The target is an AMP-binding enzyme C-terminal domain-containing protein from Acidobacteriota.

Target sequence: MATGDKFFCDSEGYYHYCGRADDMLKVAGMWVSPMEVENALLGHPYIAEAAVVGATDERGLSYSVAHVVLRGNAQGSEKLAAEICEHVKARLVSYKVPREVRFCAELPKTVTGKIQRFKLRGA

Starting antibody Fv, numbered sequentially along each chain: VH: EVQLVQSGAEVKKPGASVKVSCEASGYNFAKRGINWVRQATGQGPEWMGWMSLKYEVIGYAQKFQGRVTLTGDTSISTAYMELSSLRSEDTAVYYCARSFARRGGSNDLYFDLWGRGTLVTVSS VL: DIVMTQSPSILSASVGDRVTITCRASQTIKNYLAWYQQKPAEAPKLLIYKASSLYSGVPSRFSGSGSGTEFTLTISSLQPDDFGIYYCQQHYGSTINFGQGTKVEIK

Here is the predicted structure of the unmutated complex.
């Protein structure tokens, strides 16, 4: 393979695409663009930064998790997490809505400021 | 008319607390974020924190964490900022400011409506 | 926190001059930058948002440009009403930071 694309295989035998820019996630057999979901999240008035990654539940099923930094150093809440999901649901098809929203003080970044999504997997 | 009306100037001694009010009129108070910004003479503005009553969300600048408390009362469209353990360095004009919302959806943290400011003087 | 550094600190110009004010961020803030004007004894007023979008009611002689770490505010033909202090403000990160200001004085 003469590409920079990388995959990992979960415990259920599903391959998860984890290569470079605009990497697609496969969630319950459906392709989900992290960038598309992140763009929708960043349209929310209280979201400063967002990173969408894949995760695997106890049954080995893949789902998406939104890691969100709120504007103004705000603390997250269940109410806000639900509203953020409604925000995405109003803009994207239902299977692209993150199953989980996690609030973070910061996202891991390279020295050049690029978000290091691989560090969020398995968190 | 759309406006934010702040309480009057206050003179305080070191160690005391001050509570500044900000009454909104002419728009739906609960649907827009309220920010607090202070400015000492000859210096740039310094953001202190903000709140959203709709989402019950409050954020504080780290510098003020533990000393500032933001509250609001939707029944009278009023936000409050309380700053405790005052020092002479806290002498400043304190502004409330509304978060900007553009047509087309995002509620960016630009401040399109400001109160006139409340001078708080802390002197021994 | 993202350090916002404005230059110059003080700018003296004549009515009719083209005036340019620079704001630099310590890290990329993309286009999440606003410009404000503050006249003596008044609150700041929003001029420009999203680096280059003119706020409603602001005269067209004001314009903004830039992205990433370097931004400019330009007044194409300075008017007497334009003296005062100008601030840039970022909201890209989890905090909000202002520059320290540029005072525009009319000669």
């Amino acid at each position: 393979m003469a590409t920079g694309d990388k995959f990992f295989c979960d415990s259920e035998g599903y391959y998860h695409y984890c290569g470079r820019a605009d990497d697609m996630l496969k969630v319950a057999g459906m392709w989900v663009s992290p960038m598309e979901v992140e763009n929708a999240l960043l349209g929310h008035p209280y979201i400063a930064e967002a990173a969408v990654v894949g995760a695997t539940d106890e049954r080995g099923l893949s789902y998406s998790v939104a890691h969100v930094v709120l504007r103004g150093n705000a603390q997250g809440s269940e109410k806000l997490a639900a509203e953020i999901c409604e925000h995405v649901k109003a803009r994207l098809v239902s299977y692209k809505v993150p199953r989980e929203v996690r609030f973070c003080a910061e996202l891991p970044k390279t020295v050049t400021g690029k978000i290091q999504r691989f560090k969020l997997r398995g968190a | 008319e759309v406006q934010l009306v702040q309480s009057g100037a206050e003179v305080k001694k070191p160690g005391a607390s001050v509570k500044v009010s900000c009454e909104a009129s002419g728009y739906n108070f609960a649907k827009r974020g309220i920010n607090w910004v202070r400015q000492a003479t000859g210096q740039g503005p310094e953001w202190m924190g903000w709140m959203s009553l709709k989402y019950e969300v409050i954020g504080y600048a780290q510098k003020f964490q533990g000393r500032v408390t933001l509250t609001g009362d939707t029944s009278i469209s009023t936000a409050y900022m309380e700053l405790s353990s005052l020092r002479s360095e806290d002498t400043a004009v304190y502004y409330c400011a509304r978060s900007f919302a553009r047509r087309g959806g995002s509620n960016d943290l630009y401040f399109d409506l400001w109160g006139r400011g409340t001078l708080v003087t802390v002197s021994s | 926190d993202i350090v916002m550094t404005q230059s110059p600190s003080i700018l003296s110009a004549s009515v009719g001059d083209r005036v340019t004010i620079t704001c630099r961020a310590s890290q990329t803030i993309k286009n999440y930058l606003a410009w404000y004007q503050q006249k003596p004894a008044e609150a700041p007023k929003l001029l420009i948002y999203k680096a280059s979008s003119l706020y409603s009611g602001v005269p067209s002689r004001f314009s903004g440009s830039g992205s990433g770490t370097e931004f400019t505010l330009t007044i194409s033909s300075l008017q007497p009403d334009d003296f005062g202090i100008y601030y840039c403000q970022q909201h890209y990160g989890s905090t909000i930071n202002f520059g320290q200001g540029t005072k525009v004085e009319i000669k």

All structures and outcomes here are computed by a model, and none is measured in an experiment.

Introducing heavy-chain S52→K, V57→I and L109→A into the starting design, our first template, lowers its predicted affinity. In the template, heavy-chain S52 hydrogen-bonds to target Y46, while V57 and L109 rest against target L80 and R71. The model cannot place the variant reliably, so there are no new contacts to read and no single swap to blame.

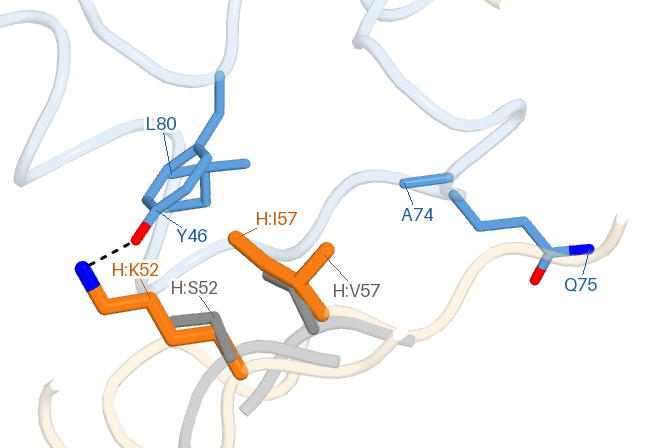
Heavy-chain S52→K and V57→I near target Y46, A74, Q75 and L80, with old side chains gray, new ones orange and target residues blue. Dashes in these pictures mark polar contacts in a single prediction; a bond that most other predictions lack is treated as absent in the text.

If the template is given heavy-chain S52→N and light-chain H91→L, it is predicted to bind better. In CDR-H2, asparagine keeps serine's hydrogen bond and packing with target Y46. In CDR-L3, leucine keeps the bond to target R71, which comes from the backbone and needs no histidine. Heavy-chain K54 loses a backbone bond to target K79, so the contacts do not explain the gain. Both swaps enter the template.

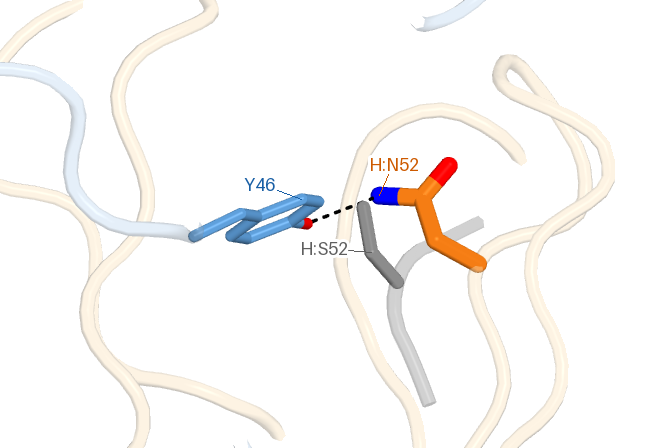
Heavy-chain S52→N beside target Y46.

Next is a variant carrying heavy-chain Y55→R, which is predicted to underperform the template. This CDR-H2 tyrosine lies against target Y46, L80 and E83, and its backbone bonds to target S77. Arginine forms a salt bridge with E83 but gives up L80 and S77. A charge pair probably cannot make up for a broad ring on this partly hydrophobic surface, and the tyrosine stays.

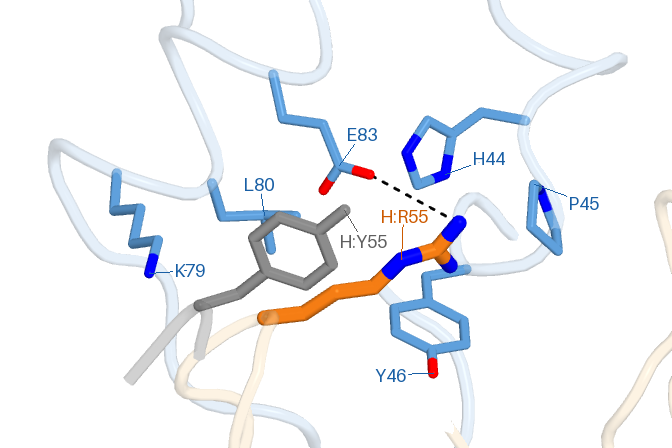
Heavy-chain Y55→R among target H44, P45, Y46, K79, L80 and E83.

By the model's reckoning, the variant with heavy-chain N52→I and light-chain L91→G and G93→L is about as good a binder as the template. Isoleucine still touches target Y46 but cannot hydrogen-bond to it, while glycine keeps the backbone bond to target R71. Light-chain L93 reaches target A48 and takes over a backbone bond to target G72 from light-chain S94, and heavy-chain D108 gains a salt bridge with R71. Gains and losses may cancel, and the template is unchanged.

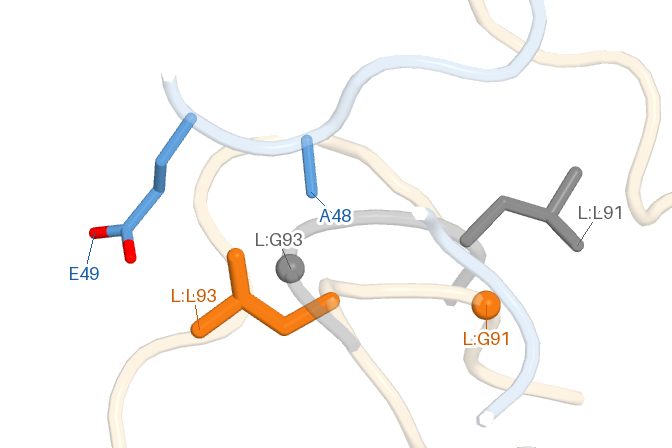
Light-chain G93→L and L91→G, with target A48 and E49.

If the template takes on heavy-chain W50→V, its engagement with the target is expected to be roughly preserved. The CDR-H2 tryptophan covers target Y46, G72 and A74 and bonds to the G72 backbone. The smaller valine retains only the packing with Y46 and G72. Nearby contacts shift, with heavy-chain Y55 trading target S77 and L80 for H44 and P45, and heavy-chain V57 meeting Y46. This repacking may compensate, but with no gain the template keeps W50.

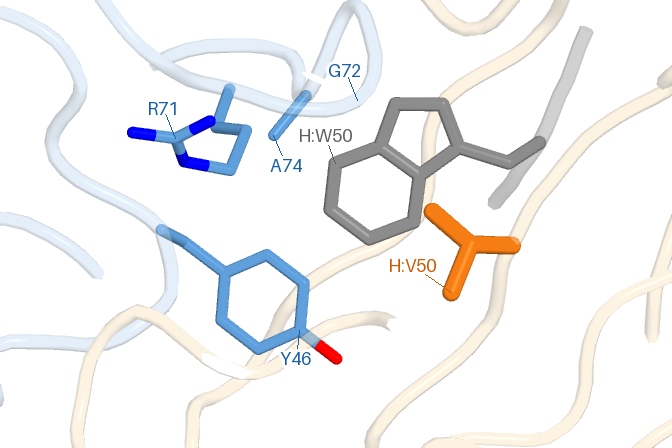
Heavy-chain W50→V facing target Y46, R71, G72 and A74.

On this prediction, heavy-chain G59→Q with N107→I would make binding much weaker. In the template, heavy-chain G59 only grazes the target's G72–A74 loop, and N107 in CDR-H3 only grazes target P45 and Y46. The variant has no dependable modelled placement. Glutamine may crowd a spot where glycine lets the loop come close, though either swap could be responsible. Neither is kept.

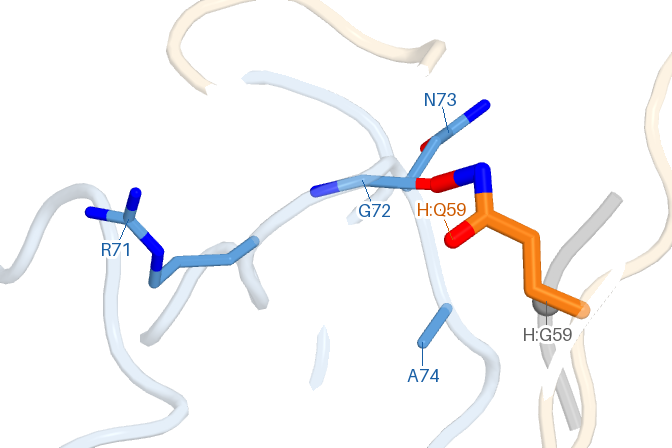
Heavy-chain G59→Q beside target R71, G72, N73 and A74.

Introducing heavy-chain L109→P with light-chain Y32→D and Y92→D lowers predicted affinity. Heavy-chain L109 and the CDR-L1 residue Y32 both lie against target R71. Light-chain D32 makes a salt bridge with it, but the proline hardly reaches it, and light-chain D92 loses even the tyrosine's faint contact. The backbone bond from light-chain L91 gives way to packing. Arginine has a long stem and a flat end, and this one may prefer hydrophobic and aromatic cover to added negative charge. The template stands.

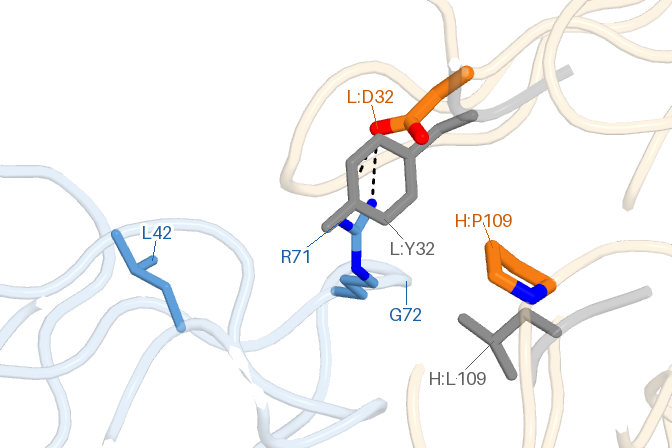
Heavy-chain L109→P and light-chain Y32→D, with target L42, R71 and G72.

If the template is given heavy-chain R103→P, it is predicted to bind better. The arginine in CDR-H3 has no lasting contact with the target, whereas proline nestles against target H44, Y46 and E83. Its compact ring suits these flat side chains, and by restricting the backbone it may also hold the loop in a useful shape. As the only change, it earns the credit and joins the template.

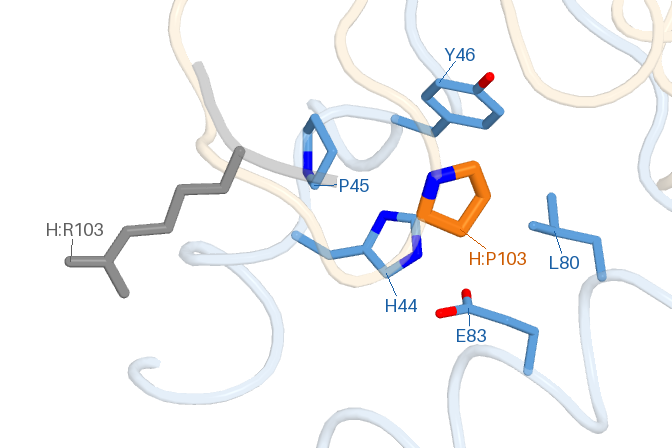
Heavy-chain R103→P near target H44, P45, Y46, L80 and E83, with the old binder laid onto the new pose.

Here the binder carries heavy-chain G104→L and light-chain L91→V, a pair predicted to fall far below the template. The glycine just brushes target E83, while leucine in its place meets target R91. Valine preserves the backbone bond to target R71, but light-chain Y32 comes off that arginine. CDR-H3 may need glycine's flexibility next to its proline, although the two swaps cannot be separated. Both are dropped.

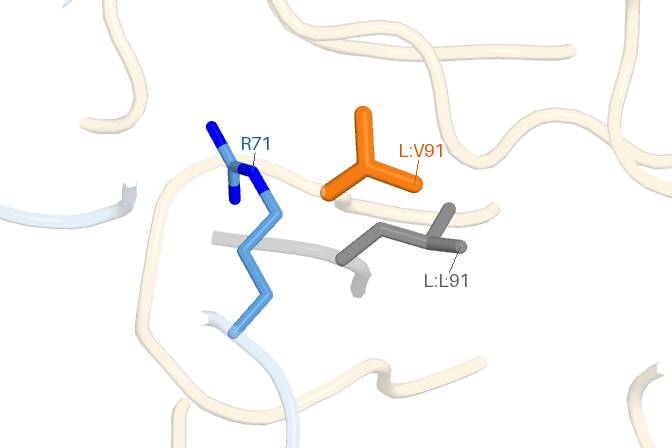
Light-chain L91→V beside target R71.

By the model's reckoning, the heavy-chain A101→P variant is a weaker binder than the template. This CDR-H3 alanine touches target P45, and proline loses that contact. Heavy-chain L109 picks up P45 and light-chain Y92 gains a backbone bond to target R71, but light-chain Y32 again leaves R71. Proline's value evidently depends on its position, and here it may bend the loop unfavorably. The alanine stays.

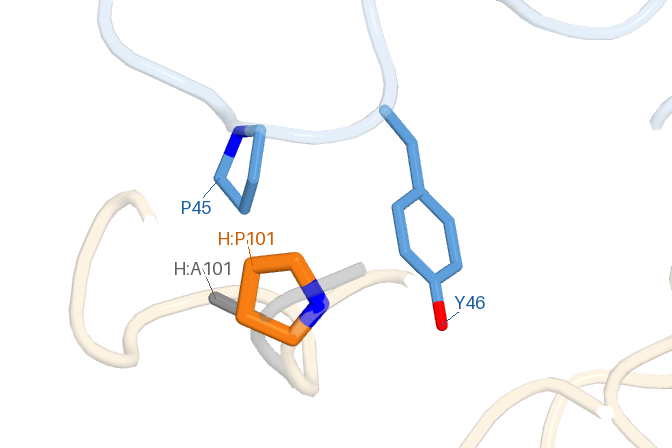
Heavy-chain A101→P near target P45 and Y46.

If the template takes on heavy-chain Y55→D and N107→D, its engagement is expected to be severely impaired. Heavy-chain D55 hydrogen-bonds to target Y46 but abandons the tyrosine's contacts with target S77, K79, L80 and E83. Heavy-chain D107 loses the asparagine's contact with target P45. Heavy-chain V57 also leaves target L80, and light-chain Y32 leaves target R71. A short acid is plausibly a poor cover for a helix bearing L80 and the like-charged E83, though the second swap may share the blame. Neither carries forward.

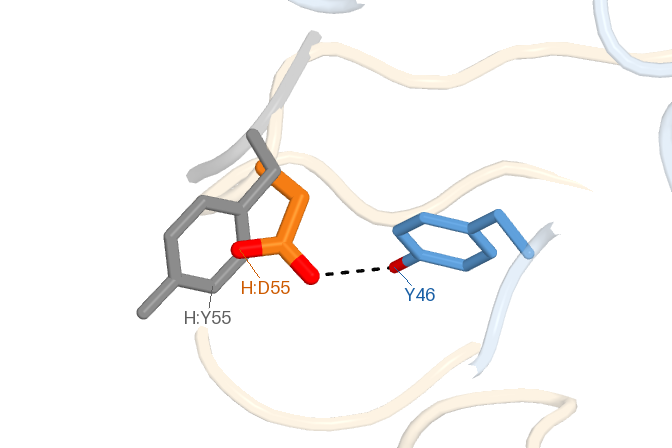
Heavy-chain Y55→D beside target Y46, with the old binder laid onto the new pose.

On this prediction, light-chain L91→W would make binding weaker. Leucine's backbone bonds to target R71, whereas tryptophan makes only a glancing contact and neighboring light-chain Y92 supplies a backbone bond instead. Since the bond is replaced, its loss is an incomplete explanation, and the large ring may simply fit poorly in CDR-L3. The template keeps leucine.

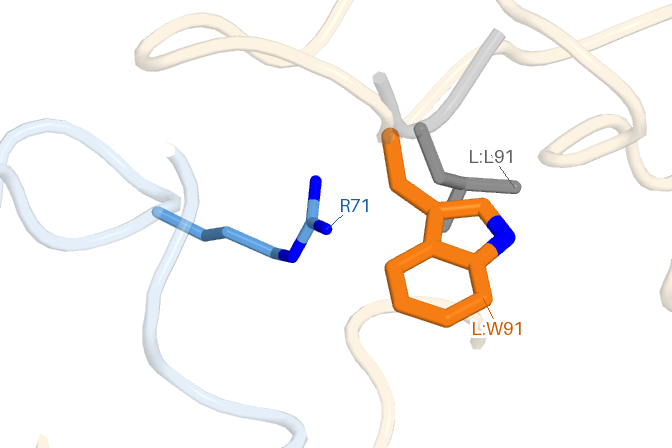
Light-chain L91→W beside target R71.

Introducing heavy-chain N28→T with light-chain T95→S and I96→F raises predicted affinity. Heavy-chain position 28 in CDR-H1 has no stable target contact either way, and light-chain S95 loses threonine's faint touch on target N73. Light-chain F96, however, reaches target R71 and G72, which isoleucine did not. Light-chain Y92 now lies against R71 and takes over the backbone bond from L91, while heavy-chain L109 adds target Y46. Extra aromatic cover for R71 is a plausible cause, though the phenylalanine is not tested alone. All three swaps enter the template.

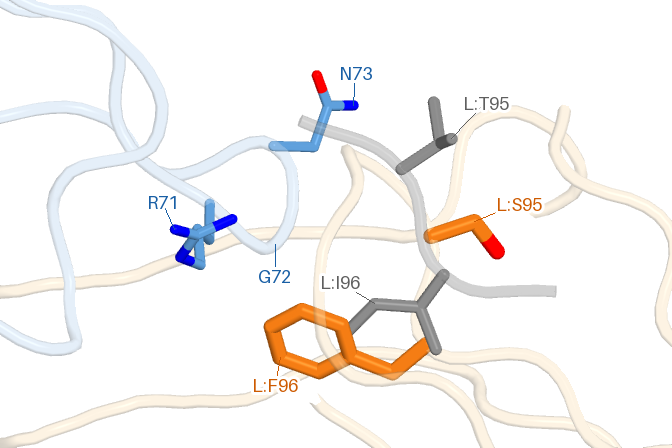
Light-chain I96→F and T95→S, with target R71, G72 and N73.

If the template is given heavy-chain E56→S and G59→S with light-chain F96→L, it is predicted to bind far worse. Heavy-chain S56 loses glutamate's salt bridge with target K79. Light-chain L96 keeps target G72 but not R71, which light-chain Y92 also stops covering. Heavy-chain S59 adds bonds to the backbone of target G72 and N73, yet heavy-chain I58 loses its backbone pairing with target Q75. The new bonds apparently cannot repay these losses, and the template stands.

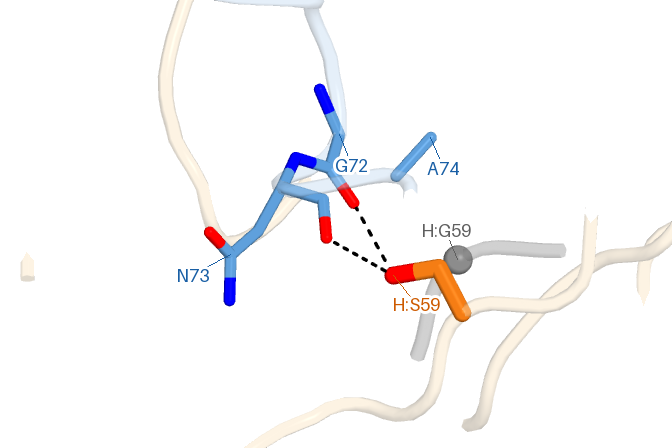
Heavy-chain G59→S against target G72, N73 and A74.

This variant carries heavy-chain G59→F with light-chain L91→I and G93→L, and is predicted to underperform the template by a wide margin. Phenylalanine presses against target G72 and A74, where glycine had little contact, and heavy-chain W47 and W50 both lose G72. Light-chain I91 regains a backbone bond to target R71, while L93 trades glycine's backbone bond to G72 for contact with target A48 and N73. The added bulk may push the target loop out of its seat, but no swap is isolated and none is kept.

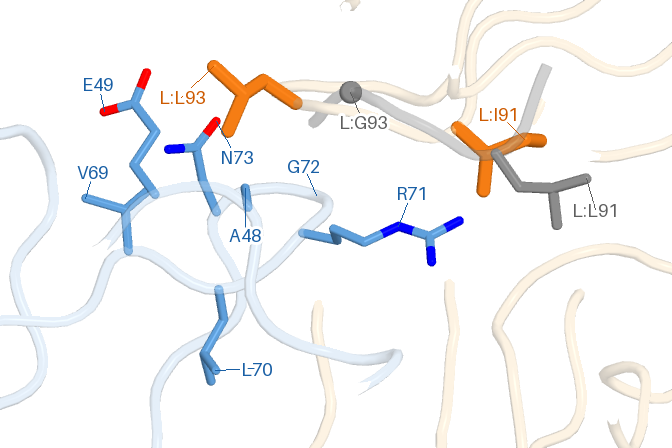
Light-chain G93→L and L91→I, with target A48, E49 and the V69–N73 stretch.

The best design carries heavy-chain N28→T, S52→N and R103→P with light-chain H91→L, T95→S and I96→F. It is predicted to bind far better than the start, with a confidently modelled interface.

Final sequence: VH: EVQLVQSGAEVKKPGASVKVSCEASGYTFAKRGINWVRQATGQGPEWMGWMNLKYEVIGYAQKFQGRVTLTGDTSISTAYMELSSLRSEDTAVYYCARSFARPGGSNDLYFDLWGRGTLVTVSS VL: DIVMTQSPSILSASVGDRVTITCRASQTIKNYLAWYQQKPAEAPKLLIYKASSLYSGVPSRFSGSGSGTEFTLTISSLQPDDFGIYYCQQLYGSSFNFGQGTKVEIK

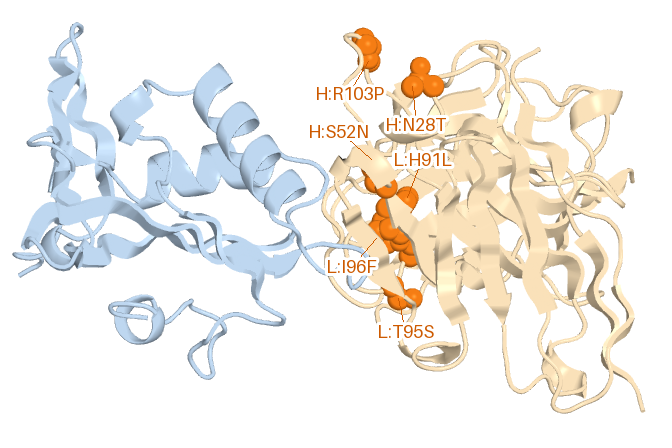
The whole final complex, with the target pale blue, the binder pale orange and side chains that differ from the start as orange spheres.

The predictions favor a binder that wraps the target's R71–Q75 loop. Target R71 takes aromatic and hydrophobic cover from light-chain Y32, Y92 and F96 and heavy-chain L109. Heavy-chain W47 and W50 meet target G72, although valine is tolerated at 50. Backbone bonds from heavy-chain I58 and Y60 and light-chain G93 and S94 hold the rest of the loop.

Around target P45 and Y46, the predictions favor polar heavy-chain N52 and close CDR-H3 packing. Proline helps at heavy-chain 103, though its direct contacts do not persist in the final model. The target's K79–E83 helix suits an aromatic ring at heavy-chain 55, a small hydrophobe at 57 and an acid at 56 to pair with K79.

The predictions disfavor proline at heavy-chain 101, tryptophan at light-chain 91, and trading interface tyrosines for charged residues, even when a salt bridge forms. Glycine looks safest at heavy-chain 59 and 104, since every variant replacing either is predicted to bind far worse, though always alongside other swaps.